# Refining a minibinder against a Pirellulaceae endonuclease

A tryptophan on a helix marks this site on an ATP-dependent endonuclease from Pirellulaceae. Around it lie leucines, arginines and two target strands, between which the first strand of a 65-residue minibinder is modelled to pair.

Target sequence: MLHANDSSLPNLAEMERCGELLFVPFGGGHVRAWAERLAPLARPEFHLYDHELPPETEFRLEAAKSVNLRPRCQAVLTKKRCLENYLHPEAIFAAGGIRVHFDDFDCVAELTARELYRQRPGEIAWQLQARRSQSRMANRAKRWLNTQAVENMTVALLDEQDREGEILSWMSTITELTTS

Starting binder: MKLKLILIVLDFYFFFDKEDWRKIVYLNGKRLEVAYSAKTGKTRTSVEKSKEPEDYIEIYRRKKR

Predicted starting complex, target first:
């Protein structure tokens, strides 16, 4: 989910269709491996990594530094923990009646999963669930956030959530790479 | 215009795609394939040598019942 990309979907999707860019999302694995994986194609690269939390943040900063050393490549980390943190709480509520409040470094997927569970609990309390079970529910919520809740984002809601204008900065960087 | 390709590498899933897809790029004697599963929200990639003489991109979408 790049709700910024979705809000600009005609431009970025059209650019991909025309062969001007290609979105390559991670399939998991170590960020270091992904920093260099596409280098043999010898094309400009823009990398966007979730900030996460230490110590993972440091690994991602190191990977971004590695990318930034290569010509015509730029990598940035999000300033918020994850891309889901750029979703507006009102968009989430509109999509499923889920009221969550979070700051920039909360795990929005987990908070959403906990609220969904609170509204329709199973027999075992959330905190007593196995970690694997909590992770499964959080991953399900993450998918819902990125496929359903994102549809309710507007420019106004995004401007409220992204007060620093990060998304515009990312688009500016991509544009610079396309023109060089 | 010749194939101008910029690679946008993302540390997150494209969950707003509700269908499986594959993207295949032939460029500079290499073949890149990126396959996305809508069920898992994950991708798999490969980069290997190619004898394809032309540079181009193919995108395939597969609807799920």
């Amino acid at each position: 989910m790049l709700h910024a990309n979705d809000s600009s979907l005609p431009n970025l999707a059209e650019m991909e269709r025309c062969g001007e860019l290609l979105f390559v999302p991670f399939g998991g694995g170590h960020v270091r491996a992904w920093a260099e994986r596409l280098a043999p194609l010898a094309r400009p690269e823009f990398h966007l990594y979730d900030h996460e939390l230490p110590p993972e943040t440091e690994f991602r900063l190191e990977a971004a530094k590695s990318v930034n050393l290569r010509p015509r490549c730029q990598a940035v980390l999000t300033k918020k923990r994850c891309l889901e943190n750029y979703l507006h709480p009102e968009a989430i509520f509109a999509a499923g009646g889920i009221r969550v409040h979070f700051d920039d470094f909360d795990c929005v997927a987990e908070l959403t999963a906990r609220e969904l569970y609170r509204q329709r609990p199973g027999e075992i309390a959330w905190q007593l669930q196995a970690r694997r079970s909590q992770s499964r529910m959080a991953n399900r919520a993450k998918r819902w956030l990125n496929t359903q809740a994102v549809e309710n984002m507007t420019v106004a809601l995004l401007d409220e959530q992204d007060r620093e204008g990060e998304i515009l900065s990312w688009m500016s960087t991509i544009t610079e790479l396309t023109t060089s | 215009m010749k194939l101008k390709l910029i690679l946008i590498v993302l540390d997150f899933y494209f969950f707003f795609d509700k269908e499986d897809w594959r993207k295949i790029v032939y460029l500079n004697g290499k073949r890149l394939e990126v396959a996305y599963s809508a069920k898992t929200g994950k991708t798999r990639t490969s980069v290997e040598k190619s004898k394809e003489p032309e540079d181009y991109i193919e995108i395939y979408r597969r609807k799920k019942r």

Every structure and outcome here is computed, and none is measured. Each variant is built on the running best and compared with it. Substitutions always refer to the binder.

## 1. I8Y/K39N/I57E

With I8Y/K39N/I57E, the modelled interface deteriorates. Binder Ile8 originally sits in the first strand against target Leu21, Leu22, Phe23, Phe46 and Ile174, while Lys39 grazes target Arg143 and Ile57 rests on target Gly19. The variant has no reliable placement. Tyrosine may suit that hydrophobic pocket poorly, but any of the substitutions could be responsible.

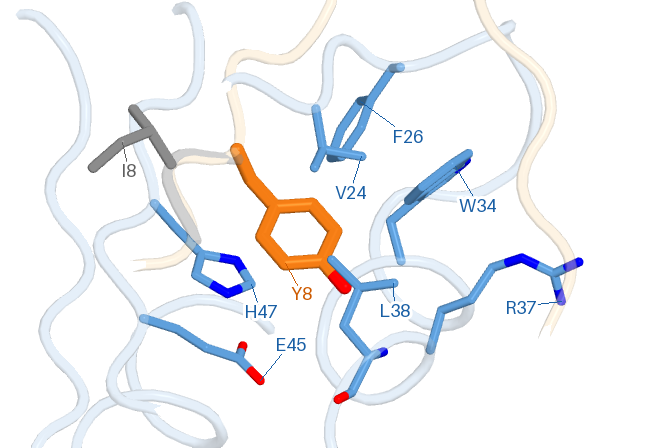
I8Y laid onto the earlier pose near target Val24, Phe26, Trp34 and Leu38, with the old side chain gray, the new one orange and target residues blue. Each close-up shows one of several predicted models, with close polar atoms joined by dashes; the description keeps to bonds found in a majority of the models.

## 2. L32S

L32S ranks far lower than the starting design. Leu32, in the binder's third strand, covers target Leu38 and Leu41, and with serine the pose becomes uncertain. A small polar side chain probably leaves this greasy patch poorly covered.

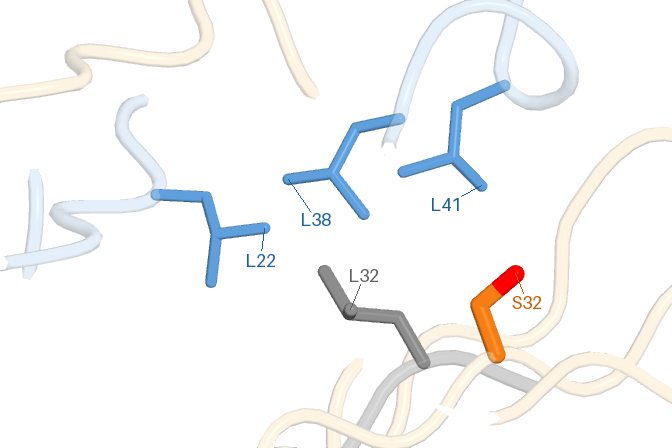
L32S beside target Leu22, Leu38 and Leu41.

## 3. L7F

L7F is predicted to be helpful and becomes the running best. Like leucine, the ring touches target Leu22, Leu38, Leu41, Arg43 and Glu45, while its backbone pairs with target Pro44 and Phe46. Binder Ile8 and Val25 lose touch with target Leu22. The contacts do not explain the gain, though phenylalanine may fill the space more fully.

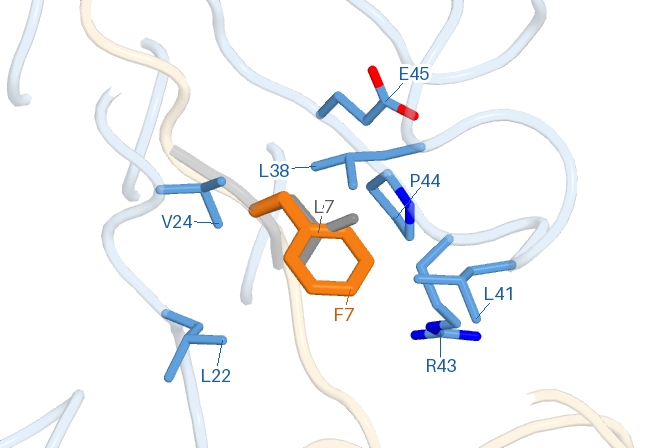
L7F among target Leu22, Val24, Leu38, Leu41 and Arg43.

## 4. K4Y/I6W/D11H

K4Y/I6W/D11H scores far below the running best. Trp6 loses isoleucine's backbone bonds to target Glu20 and Leu22 and its packing on Leu21, Pro44, Leu177 and Thr178, touching Arg43 instead. His11 lacks aspartate's salt bridge to target Arg60, and position 4 stays peripheral. Disruption at either end of the binder's first strand could account for the drop.

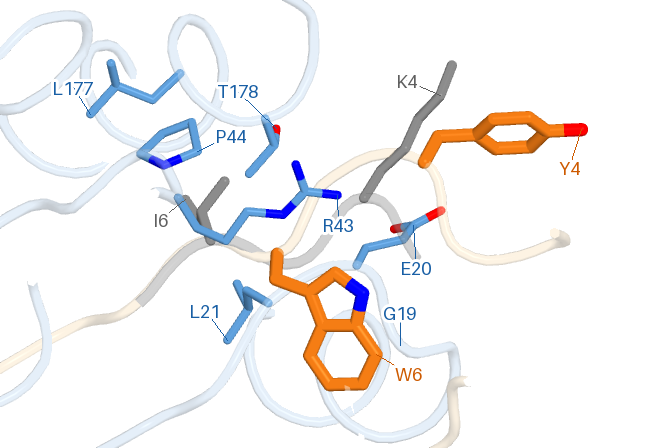
I6W and K4Y near target Glu20, Leu21, Arg43, Pro44 and Leu177.

## 5. K4N

K4N is predicted to be harmless, without any advantage, and is not kept. The binder's loop lysine only brushes target Glu20 and Arg43, whereas asparagine hydrogen-bonds to Arg43. At the rim, such a bond may be worth little more than one to water.

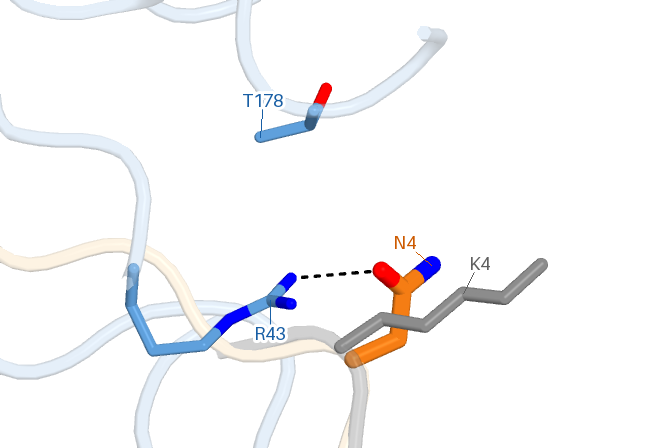
K4N with target Arg43 and Thr178.

## 6. L5Y/F12A/K18R

L5Y/F12A/K18R ranks lower. Tyr5 trades leucine's packing on target Leu21 and Leu22 for Gly19. Ala12 gives up a contact with target Leu83 but makes a backbone bond to Phe26, while binder Asp11 loses its backbone bond to target Leu48. Arg18 gains a salt bridge to target Glu151, apparently too little to offset these losses.

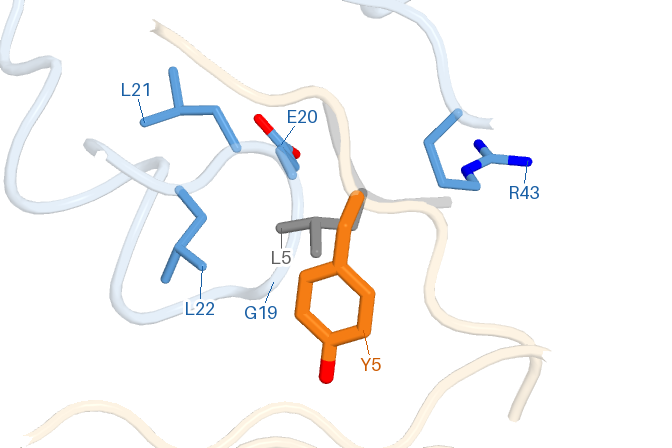
L5Y near target Gly19, Leu21, Leu22 and Arg43.

## 7. L5Y/I6Y/V47E

The modelled interface deteriorates sharply with L5Y/I6Y/V47E. Tyr5 again leaves target Leu21 and Leu22, while Tyr6 keeps most of isoleucine's contacts. Glu47 makes no lasting contact where valine grazed target Arg37 and Pro40. Binder Leu32 also comes away from target Leu38 and Leu41, so lost hydrophobic cover is a plausible cause.

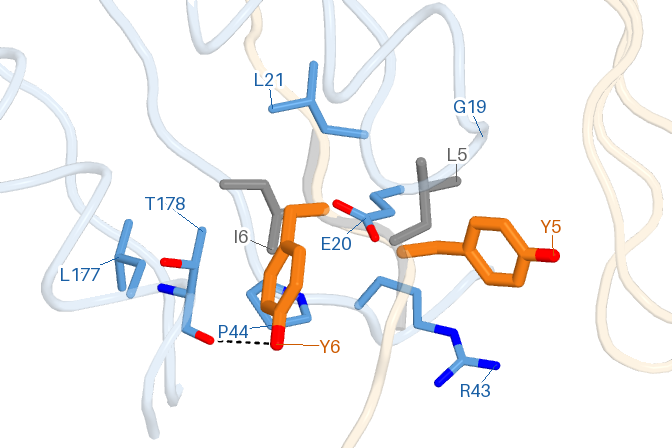
I6Y and L5Y near target Gly19, Leu21, Arg43, Pro44 and Leu177.

## 8. I6M/L27Y/T43E

I6M/L27Y/T43E scores well below the running best. Met6 extends its packing to target Phe46 and Ile174, but binder Ile8 loses Phe46. Tyr27 hydrogen-bonds to target Arg43 and gives up leucine's contact with Leu41. Glu43 lacks threonine's bond to the backbone of target Pro25. These mixed changes single out no culprit.

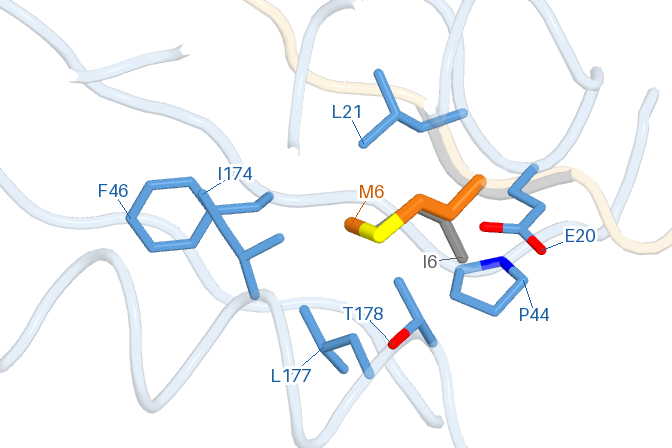
I6M among target Leu21, Pro44, Phe46, Ile174 and Leu177.

## 9. F16Y

F16Y ranks about level and is set aside. The binder's loop ring shifts from target Lys142, Arg143 and Asn146 to Arg143, Asn146 and Thr147. This polar surface seems indifferent to an added hydroxyl.

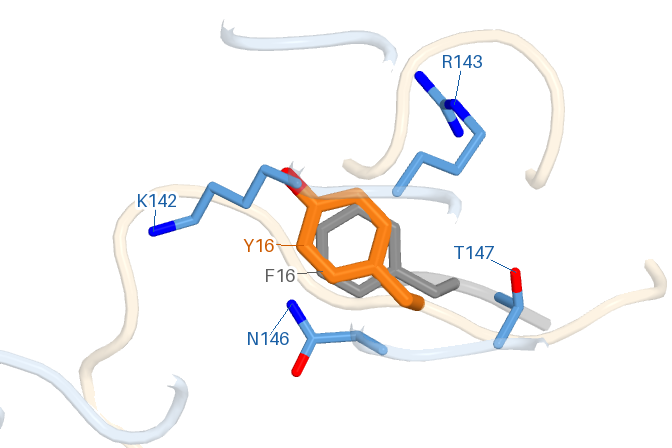
F16Y beside target Lys142, Arg143, Asn146 and Thr147.

## 10. L5D

L5D is predicted to be very harmful. Aspartate forms a salt bridge with target Arg43 but loses leucine's packing on target Leu21 and Leu22 and its backbone bond to Arg43. As the tyrosine variants also suggest, covering the leucine patch appears to be this position's main job.

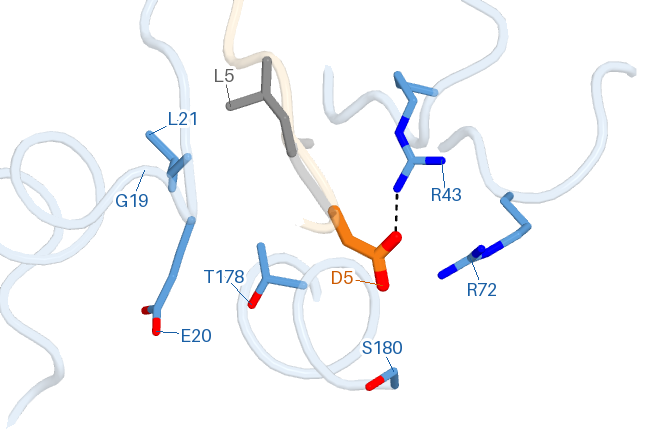
L5D near target Gly19, Glu20, Leu21 and Arg43.

## 11. K23E

K23E falls far below the running best. Lys23, in the binder's second strand, forms a salt bridge with target Glu16, packs on Leu22 and bonds to the backbone of Phe23. The glutamate variant cannot be placed with confidence, probably because the charge reversal turns attraction into repulsion.

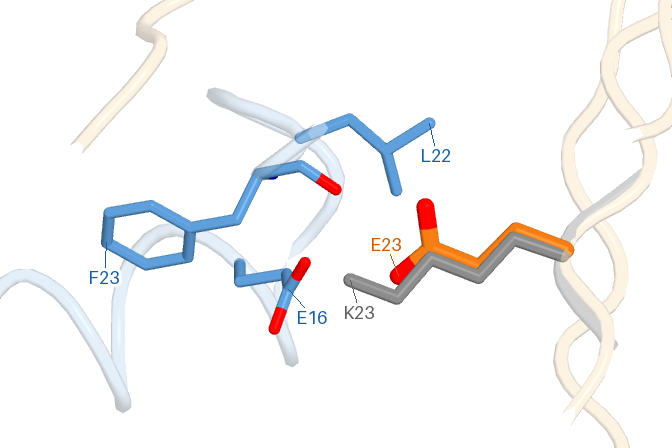
K23E laid onto the earlier pose beside target Glu16, Leu22 and Phe23.

## 12. I6V

I6V leaves the ranking essentially unchanged and is not adopted. Valine loses target Leu21 but retains the strand pairing and the packing on target Pro44, Leu177 and Thr178. Isoleucine's extra carbon appears dispensable.

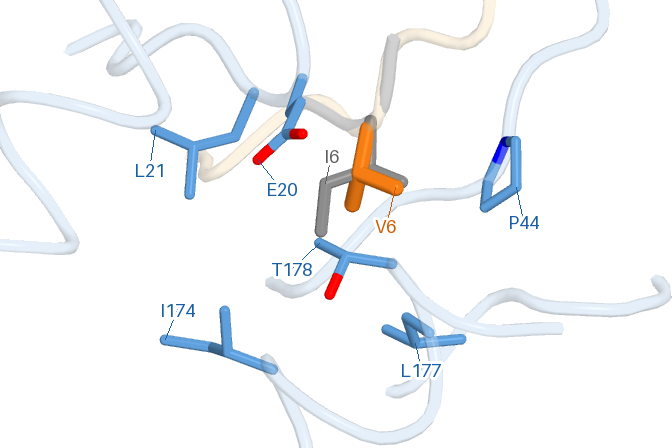
I6V among target Leu21, Pro44, Leu177 and Thr178.

## 13. I6L/K30Y/V47F

The modelled interface improves with I6L/K30Y/V47F, and all three substitutions carry forward. Leu6 keeps the strand pairing and exchanges target Leu21 for Glu45 and Ile174. Tyr30 covers target Pro40 as well as the Leu41 that lysine touched. Phe47 packs on target Arg37, Leu38 and Leu41, where valine hardly reached the helix. Broader cover of that helix may explain the gain, though no substitution is tested alone.

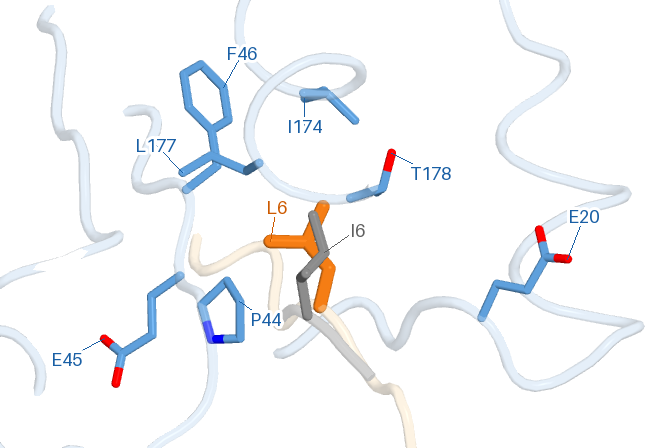
I6L among target Pro44, Glu45, Ile174, Leu177 and Thr178.

## 14. L10P/F14Y/F16P

L10P/F14Y/F16P scores about the same, so the running best stands. Pro10, which has no amide hydrogen, loses leucine's backbone bonds to target Val24 and Phe26 and packs only on Phe26. Tyr14 leaves target Lys142, Arg143 and Asn146, while Pro16 still touches Thr147. The pose shifts, and new contacts from binder Leu3 and Lys4 may compensate.

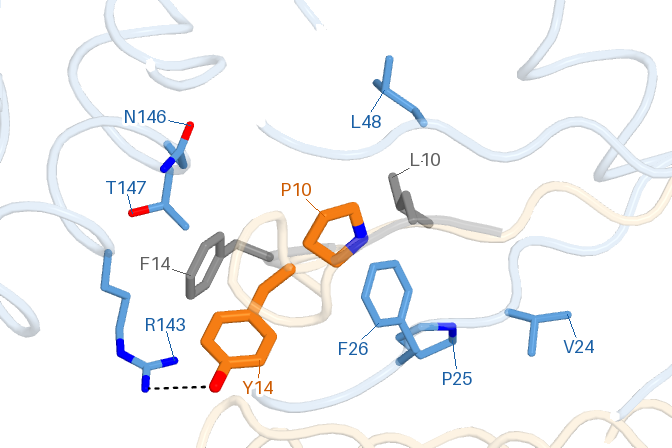
L10P and F14Y with target Val24, Pro25, Phe26, Arg143 and Asn146.

## 15. L5I/F15P/F16P

L5I/F15P/F16P ranks higher and takes over as the running best. Ile5 drops target Gly19 but keeps Leu21 and the backbone bond to Arg43. Pro15 skims target Thr147, as phenylalanine did, and Pro16 loses that contact. Elsewhere, binder Tyr13 gains a hydrogen bond to target Glu16, and binder Leu32 and Val34 reach target Leu22. The prolines may settle the loop into a useful shape, but the credit belongs to the set.

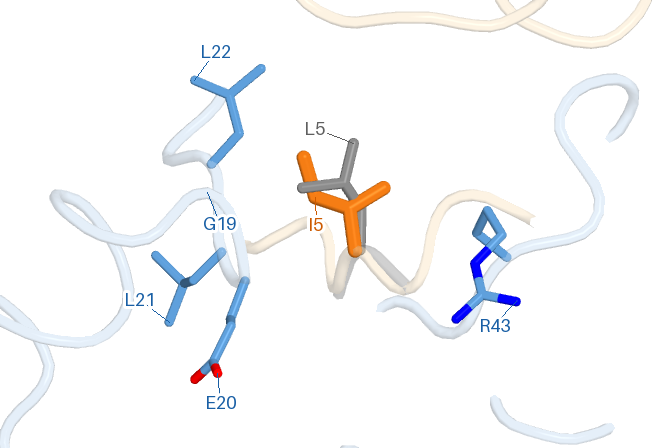
L5I near target Gly19, Leu21, Leu22 and Arg43.

## 16. D11I

With D11I, the modelled interface deteriorates markedly. Asp11, just past the binder's first strand, forms a salt bridge with target Arg60 and hydrogen-bonds to the backbone of Phe26, Gly27 and Asp50. Isoleucine gives these up to pack on target Phe26, Val31, Trp34 and Tyr49. The histidine variant also lacks the bridge, suggesting that aspartate's polar bonds outweigh repulsion from nearby target Asp50 and Glu52.

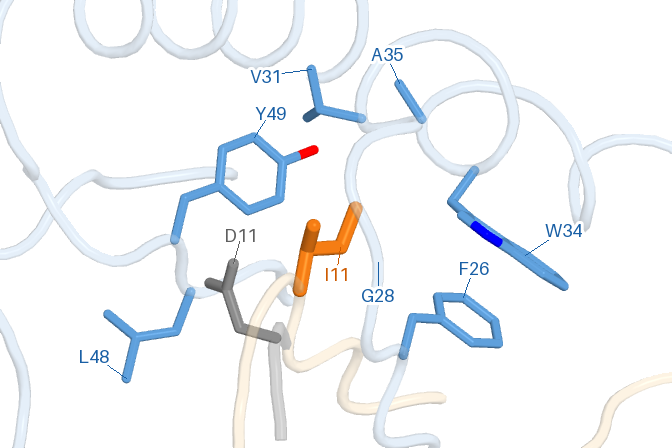
D11I among target Phe26, Val31, Trp34 and Tyr49.

## The best design

Variant 15 is the overall best, combining L5I/I6L/L7F/F15P/F16P/K30Y/V47F. It scores far above the start, and its interface is predicted with confidence.

Final binder: MKLKILFIVLDFYFPPDKEDWRKIVYLNGYRLEVAYSAKTGKTRTSFEKSKEPEDYIEIYRRKKR

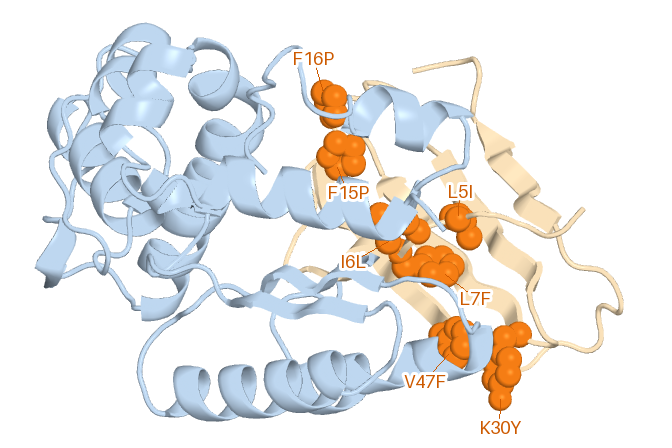
The final complex, with the target pale blue, the binder pale orange and side chains that differ from the start as orange spheres.

## What this target wants

The predictions favor a hydrophobic strand at binder positions 6 to 10, paired by its backbone with target Glu20 to Phe26 on one side and Pro44 to Leu48 on the other. Phenylalanine is preferred to leucine at 7. Valine can replace isoleucine at 6, and the best design carries leucine there and isoleucine at 8. At 5, leucine or isoleucine covers target Leu21.

The models also favor hydrophobic cover over target Leu38 and Leu41, from binder Phe7, Leu27 and Leu32. Tyr30 and Phe47 extend it, although they are supported only as part of a set, as are the loop prolines at 15 and 16. Two charges appear worth keeping: binder Lys23 facing target Glu16, and binder Asp11 facing target Arg60.

The clearest changes to avoid are serine at 32, an acid at 5 or 23, and isoleucine at 11. Tyrosine at 5 or 8 and tryptophan at 6 are suspect, though seen only in combinations. Positions 4 and 16 look tolerant, and a new polar bond at the rim is not expected to repay lost hydrophobic packing.